Biochemist: Let's begin with the surface this nanobody covers on its target, adenosylcobinamide kinase from Bacillales.

The target sequence is: MIKTPSLIFISGGVRSGKSSFAERKAVEIANELGGQLNYLATGVPSDPEMRLRINKHKQDRVAGKYCWETIEQSNQIEKIADRLNGQDIILLDCVTTLLNNELFFSEQEWTEPFLNSVSDRIITGIKCIKNRAKTLIVVSNEVLYEPLDGNTIVFTYGRILGKIHQLLVKEADQAFLVEAGVPIVMKGVIR

The starting nanobody is: QVQLQESGGGLVQAGGSLRLSCAASGNTIAGFFVGWYRQAPGKEREFVAGILDRKTEYADSVKGRFTISRDNAKNTVYLQMNSLKPEDTAVYYCAAIDLVESIEYWGQGTQVTVSS

Co-folded model of the target and the binder:
Amino acid sequence: MIKTPSLIFISGGVRSGKSSFAERKAVEIANELGGQLNYLATGVPSDPEMRLRINKHKQDRVAGKYCWETIEQSNQIEKIADRLNGQDIILLDCVTTLLNNELFFSEQEWTEPFLNSVSDRIITGIKCIKNRAKTLIVVSNEVLYEPLDGNTIVFTYGRILGKIHQLLVKEADQAFLVEAGVPIVMKGVIR
Amino acid sequence: QVQLQESGGGLVQAGGSLRLSCAASGNTIAGFFVGWYRQAPGKEREFVAGILDRKTEYADSVKGRFTISRDNAKNTVYLQMNSLKPEDTAVYYCAAIDLVESIEYWGQGTQVTVSS
Repeated sequence: MIKTPSLIFISGGVRSGKSSFAERKAVEIANELGGQLNYLATGVPSDPEMRLRINKHKQDRVAGKYCWETIEQSNQIEKIADRLNGQDIILLDCVTTLLNNELFFSEQEWTEPFLNSVSDRIITGIKCIKNRAKTLIVVSNEVLYEPLDGNTIVFTYGRILGKIHQLLVKEADQAFLVEAGVPIVMKGVIR
Repeated sequence: QVQLQESGGGLVQAGGSLRLSCAASGNTIAGFFVGWYRQAPGKEREFVAGILDRKTEYADSVKGRFTISRDNAKNTVYLQMNSLKPEDTAVYYCAAIDLVESIEYWGQGTQVTVSS
């Protein structure tokens, strides 16, 4: 018996190929099981990398390759849930951009209650989308940099992102780490 | 990608002021965390001041004397250093961190020497 994964989590560093792998995974599901491909872009409208990916999807549609719809939602992602149904395949790109947007959505001090509310909103929003979609694929960045001495802002950001990643792996049916273009299974069974 | 160039260092007497600049090229750093760090001979590098969007942070040893600011139109971050002390003598480094992509960029440093 083959079960369609409800949530797939994909992480990797800069230029790891994680976004390309995530797109291929979404297309595989659509080709094998049907469904409408949706690119959920969490970048702000001026984000040049997001614009390039959106333009590629438009070109692919014109060329008759893949019919990606685009949903632009930079924060409060639960708001898209009402427009979804069990035939939607959602590629959320990406969690680190979403976290940045949620942290600066309001002018709040980074208290523990505030930080917890941000992580809870992101996880709850992902669960809402997961429950309405055929499959939700979530992309995030791994933090791979030299330790910096003593600054609270960078440390706090990394801690909250790490918490979100742990919760996403717990919720996911499959999890992958992409390194140098090679996906590594961290959770679940490869079919 | 992003290149950082510090400037504004030099020799100054105690009680004096200097303004350091960290000019970025190659891409905007407007959305990045930007920090100033310093390292005196024989000591570990230490955090001095940082800015992310509207949020600033200072090491206790410089609070009230140093001010970090940014000019996004010039793609530049500044460190205004007032009431300088001999213990502020160090090489000052600018770092810009793209927290979304997890990429760090570092300048080559600028020497600040505070004479008594």

Structural biologist: The surface mixes helices and loops. The binder's CDR2 lies by target F104, W110 and I153, while CDR3 stretches from target V14 past T96 to Y157. CDR1 and the framework meet the region around target N151. Numbering is sequential along each chain, without an antibody scheme. The structures and all effects on binding come from computation, not experiment.

Biochemist: With the starting design as the current lead, what do D53L in CDR2 and L99M in CDR3 do?

Structural biologist: The variant ranks worse. Binder residue 53 still touches target F104, and methionine meets target V154 and Y157 as leucine did. Unchanged contacts leave the drop unexplained.

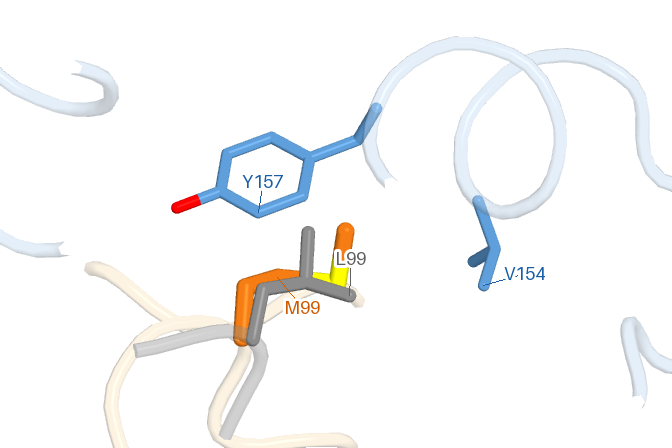
L99M beside target V154 and Y157, with the old side chain gray, the new one orange and target residues blue. These views use one predicted model apiece and draw its polar contacts as dashes; only those that persist from model to model count as bonds in the text.

Biochemist: And E57Q in CDR2 with V100Q in CDR3?

Structural biologist: Predicted affinity is lower. Binder Q57 keeps the hydrogen bonds to target T152 and I153 and adds one to G150's backbone. Binder Q100 retains valine's contacts with target T96, T97, N100 and N141. A polar amide may suit that spot less than valine, but the contacts show no clear cause.

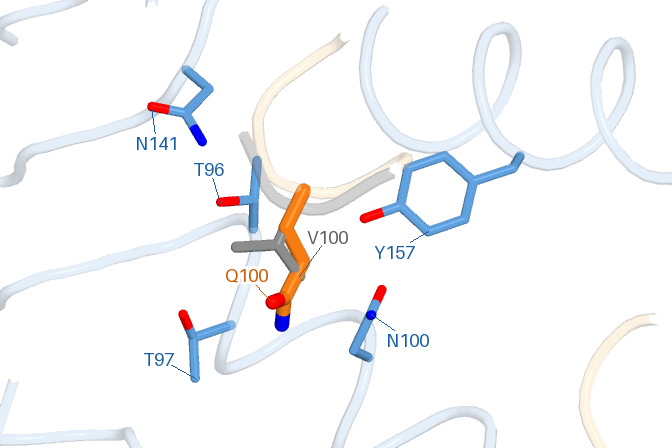
V100Q among target T96, T97, N100 and N141.

Biochemist: What about L99R and V100I, side by side?

Structural biologist: They rank far lower. Arginine hydrogen-bonds to target N100 but leaves V154. Isoleucine loses target T97, N100 and the backbone hydrogen bond to T96, and binder L52 parts from target W110. A charge in leucine's hydrophobic site, extra bulk next door, or both could be responsible.

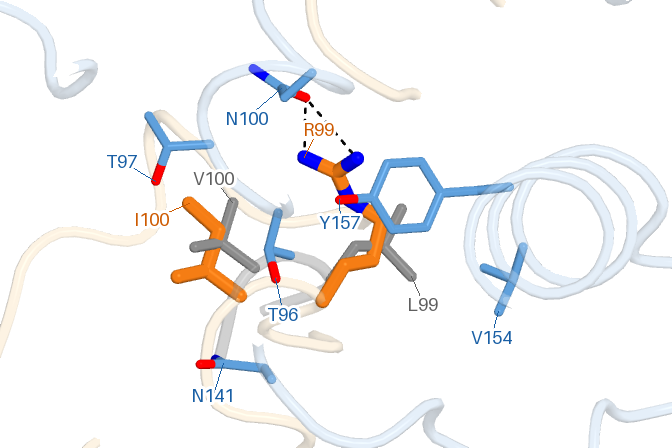
L99R and V100I near target T96, N100, V154 and Y157.

Biochemist: Suppose two side chains shrink, with E57A and I103V?

Structural biologist: The ranking hardly moves. Alanine keeps contact with target I153 but gives up glutamate's hydrogen bonds, while valine still reaches target V14 from CDR3. Those bonds may earn little overall, since polar groups must shed water to form them.

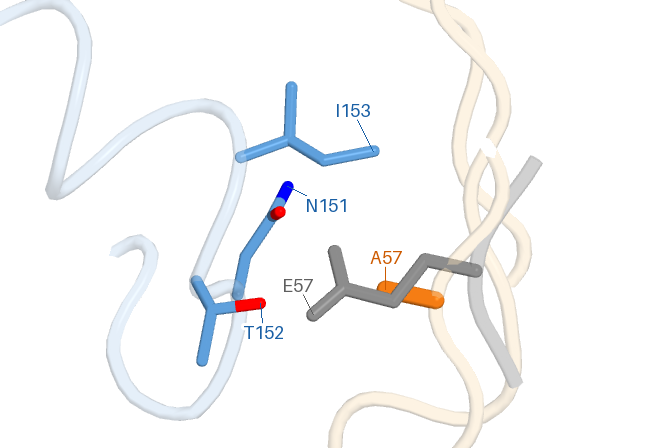
E57A beside target N151, T152 and I153.

Biochemist: How do D53Q and, in CDR3, E104L fare?

Structural biologist: Together they are predicted to be harmless. Glutamine stays against target F104, leucine trades target Y145 for L148, and binder V100 loses touch with target N100. Neither of the binder's acidic groups appears essential.

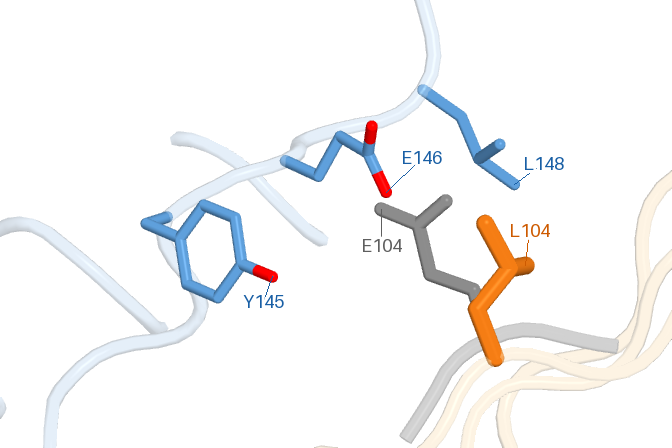
E104L near target Y145 and L148.

Biochemist: And K55I in CDR2 with S102F in CDR3?

Structural biologist: Predicted affinity is about the same. Isoleucine gives up lysine's salt bridge to target E109 and rests on W110 and I153. Phenylalanine replaces serine's hydrogen bond to the target E142 backbone with packing against E142, V143, Y157 and L161. Binder V100 again loses target N100, so gains and losses may cancel.

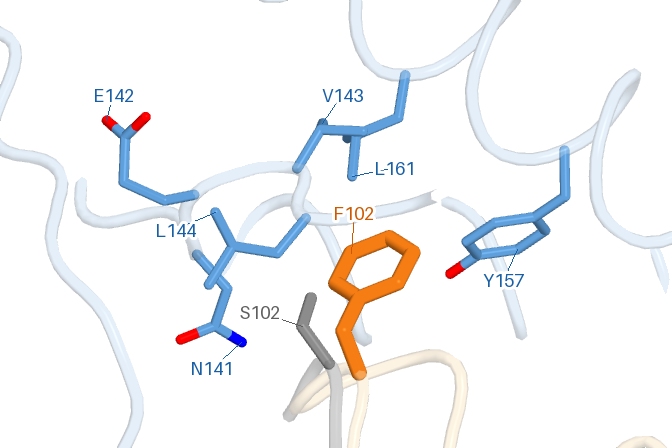
S102F among target E142, V143, Y157 and L161.

Biochemist: What happens with V100Y and E104K?

Structural biologist: This variant ranks lower. Tyrosine hydrogen-bonds to target N100, but valine's backbone bonds to target T96 and N141 disappear. Lysine touches target L148 instead of Y145. Elsewhere, binder E101 gains target V14 and binder L52 loses target W110. The ring may displace the loop, though lysine could share the blame.

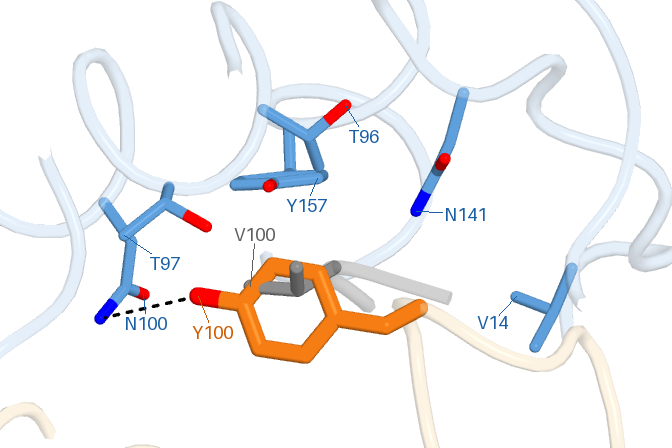
V100Y near target T96, N100 and N141.

Biochemist: What about tryptophans in both CDR2 and CDR3, D53W and E101W?

Structural biologist: The pair is predicted to be harmful. Binder W53 keeps contact with target F104. Binder W101 lies against target V14, E49 and N141, where glutamate only grazed V14 and N141. More contact evidently guarantees nothing, and the cause of the drop is unclear.

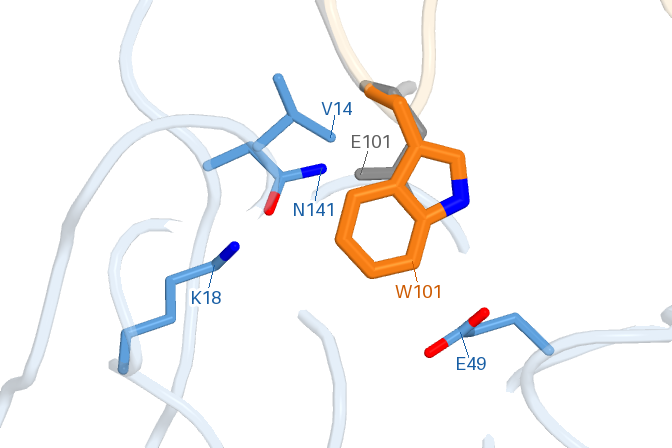
E101W beside target V14, E49 and N141.

Biochemist: And S102G alone?

Structural biologist: It ranks better and becomes the current lead. Serine's hydrogen bond to target E142 goes, and glycine only brushes target V143 and Y145. The neighbors gain, however: binder L99 forms a backbone hydrogen bond to target Y145, and binder E101 settles against target V14. Glycine's backbone freedom probably lets CDR3 sit more comfortably.

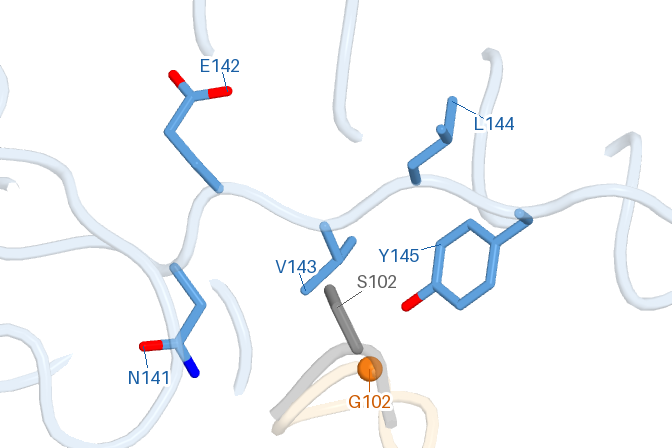
S102G near target E142, V143 and Y145.

Biochemist: On that background, what do R54Y and K55L do in CDR2?

Structural biologist: Predicted affinity is higher, so both join the current lead. The salt bridges to target E107 and E109 are lost. Tyrosine instead lies against target F104, E107 and Q108 and hydrogen-bonds to the backbone of target L103 and Q108. Leucine keeps target W110 but loses I153. Packing on this aromatic patch may be worth more than exposed salt bridges, though neither mutation can be credited alone.

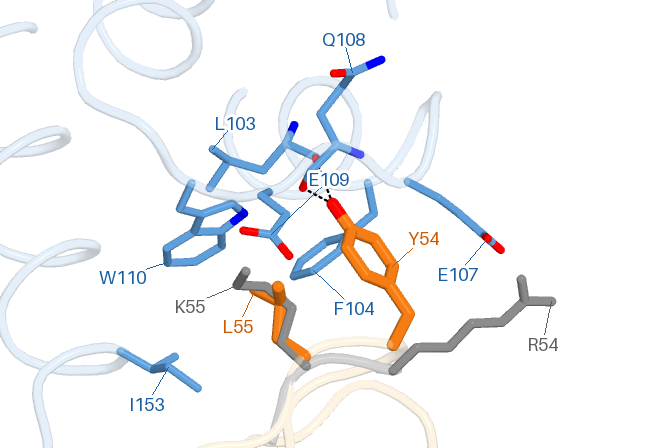
R54Y and K55L near target F104, E107, Q108, E109 and W110.

Biochemist: What about reversing two charges, with D53R and E101R?

Structural biologist: The variant ranks higher, and both are carried forward. Binder R53 touches target F104 as aspartate did. Binder R101 keeps target V14 and adds a salt bridge to target E49, while binder V100 regains its backbone bond to target T96. A positive charge beside that acid is a plausible reason, but D53R may contribute too.

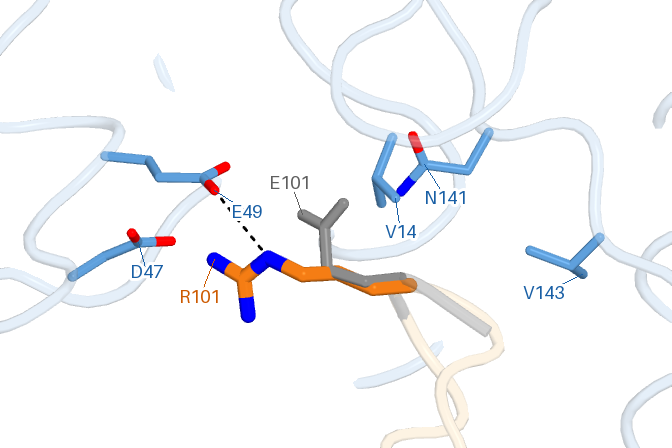
E101R near target V14, D47 and E49.

Biochemist: In CDR1, what does F33Y do?

Structural biologist: It is predicted to be harmless, with no gain, so the current lead stays. The ring still covers target I153 and V154, and packing against target N151 becomes a hydrogen bond, apparently an even trade.

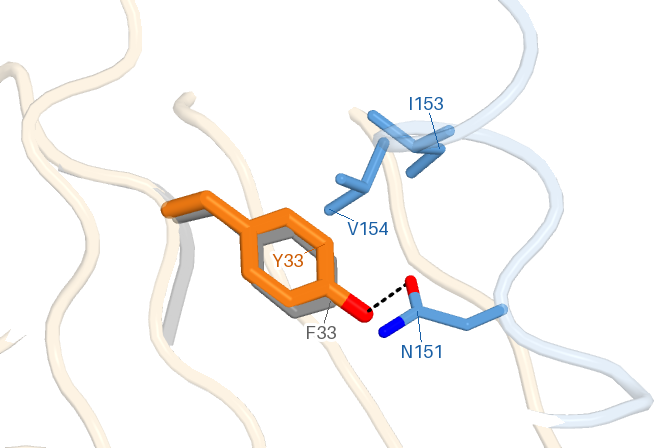
F33Y beside target N151, I153 and V154.

Biochemist: And T56L in CDR2 with I103L?

Structural biologist: They rank level with the current lead. Binder residue 56 only skims target I153 either way, and leucine at 103 meets target V14 as isoleucine did. That contact seems to accept various aliphatic shapes.

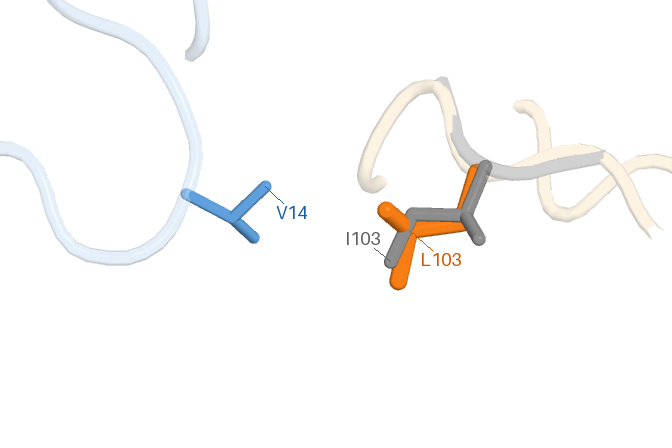
I103L beside target V14.

Biochemist: How about F33I with V100L?

Structural biologist: Predicted affinity is much lower. Isoleucine keeps target I153 and V154 but loses N151. Leucine keeps valine's packing but loses the backbone bond to target T96, and binder L99 slips off target V154. Both mutations are hydrophobic, so shape probably matters, at one site or both.

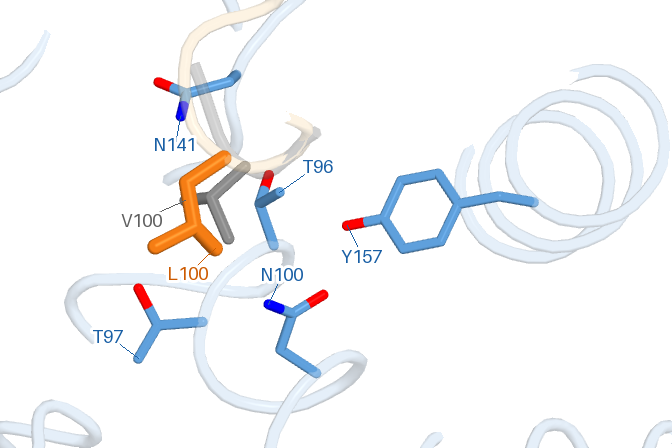
V100L among target T96, T97, N100 and N141.

Biochemist: And F33R by itself?

Structural biologist: It ranks worse. Arginine touches target V154 but loses N151 and I153. A flexible, charged side chain probably covers this largely hydrophobic spot less well than a flat ring.

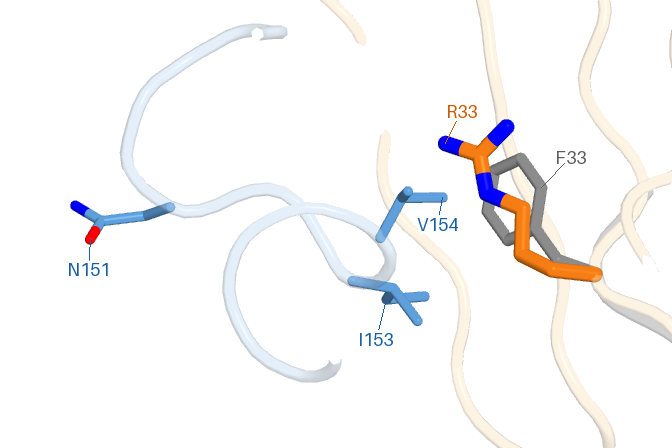
F33R near target N151, I153 and V154.

Biochemist: Which design comes out best overall?

Structural biologist: The one carrying D53R, R54Y, K55L, E101R and S102G. It ranks far better than the start, and its interface is predicted with confidence.

Its sequence is: QVQLQESGGGLVQAGGSLRLSCAASGNTIAGFFVGWYRQAPGKEREFVAGILRYLTEYADSVKGRFTISRDNAKNTVYLQMNSLKPEDTAVYYCAAIDLVRGIEYWGQGTQVTVSS

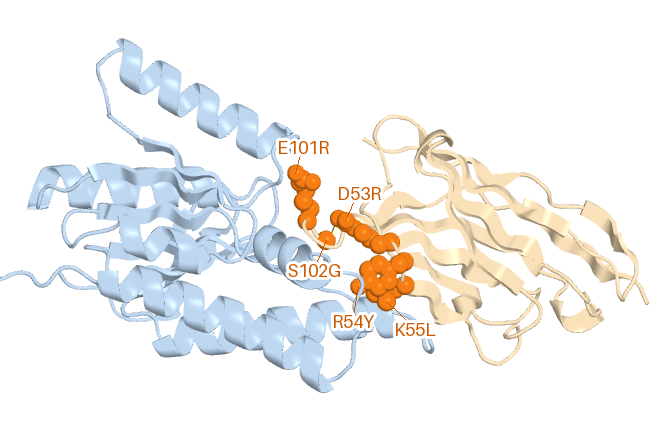
The final complex, with the target pale blue, the binder pale orange and side chains that differ from the start as orange spheres.

Biochemist: So what does this target want from a binder?

Structural biologist: The predictions favor an aromatic ring at binder 33 over target I153 and V154, with framework Y37 and F47 against the target loop from L148 to N151. In CDR2, they favor binder L52, Y54 and L55 around target F104 and W110, even at the cost of salt bridges. Arginine at binder 53 is accepted, though its own contribution is unknown.

In CDR3, they favor leucine at 99 against target V154 and Y157, and a compact valine at 100, whose backbone bonds to target T96 and N141. Arginine suits binder 101, facing target E49, and glycine at 102 is the only mutation predicted to help in isolation. Binder positions 56, 57 and 103 look more tolerant.

The predictions argue against arginine at binder 33, against replacing L99 or enlarging V100, and against paired tryptophans at 53 and 101. Only the first warning rests on a single mutation, so the others are less certain.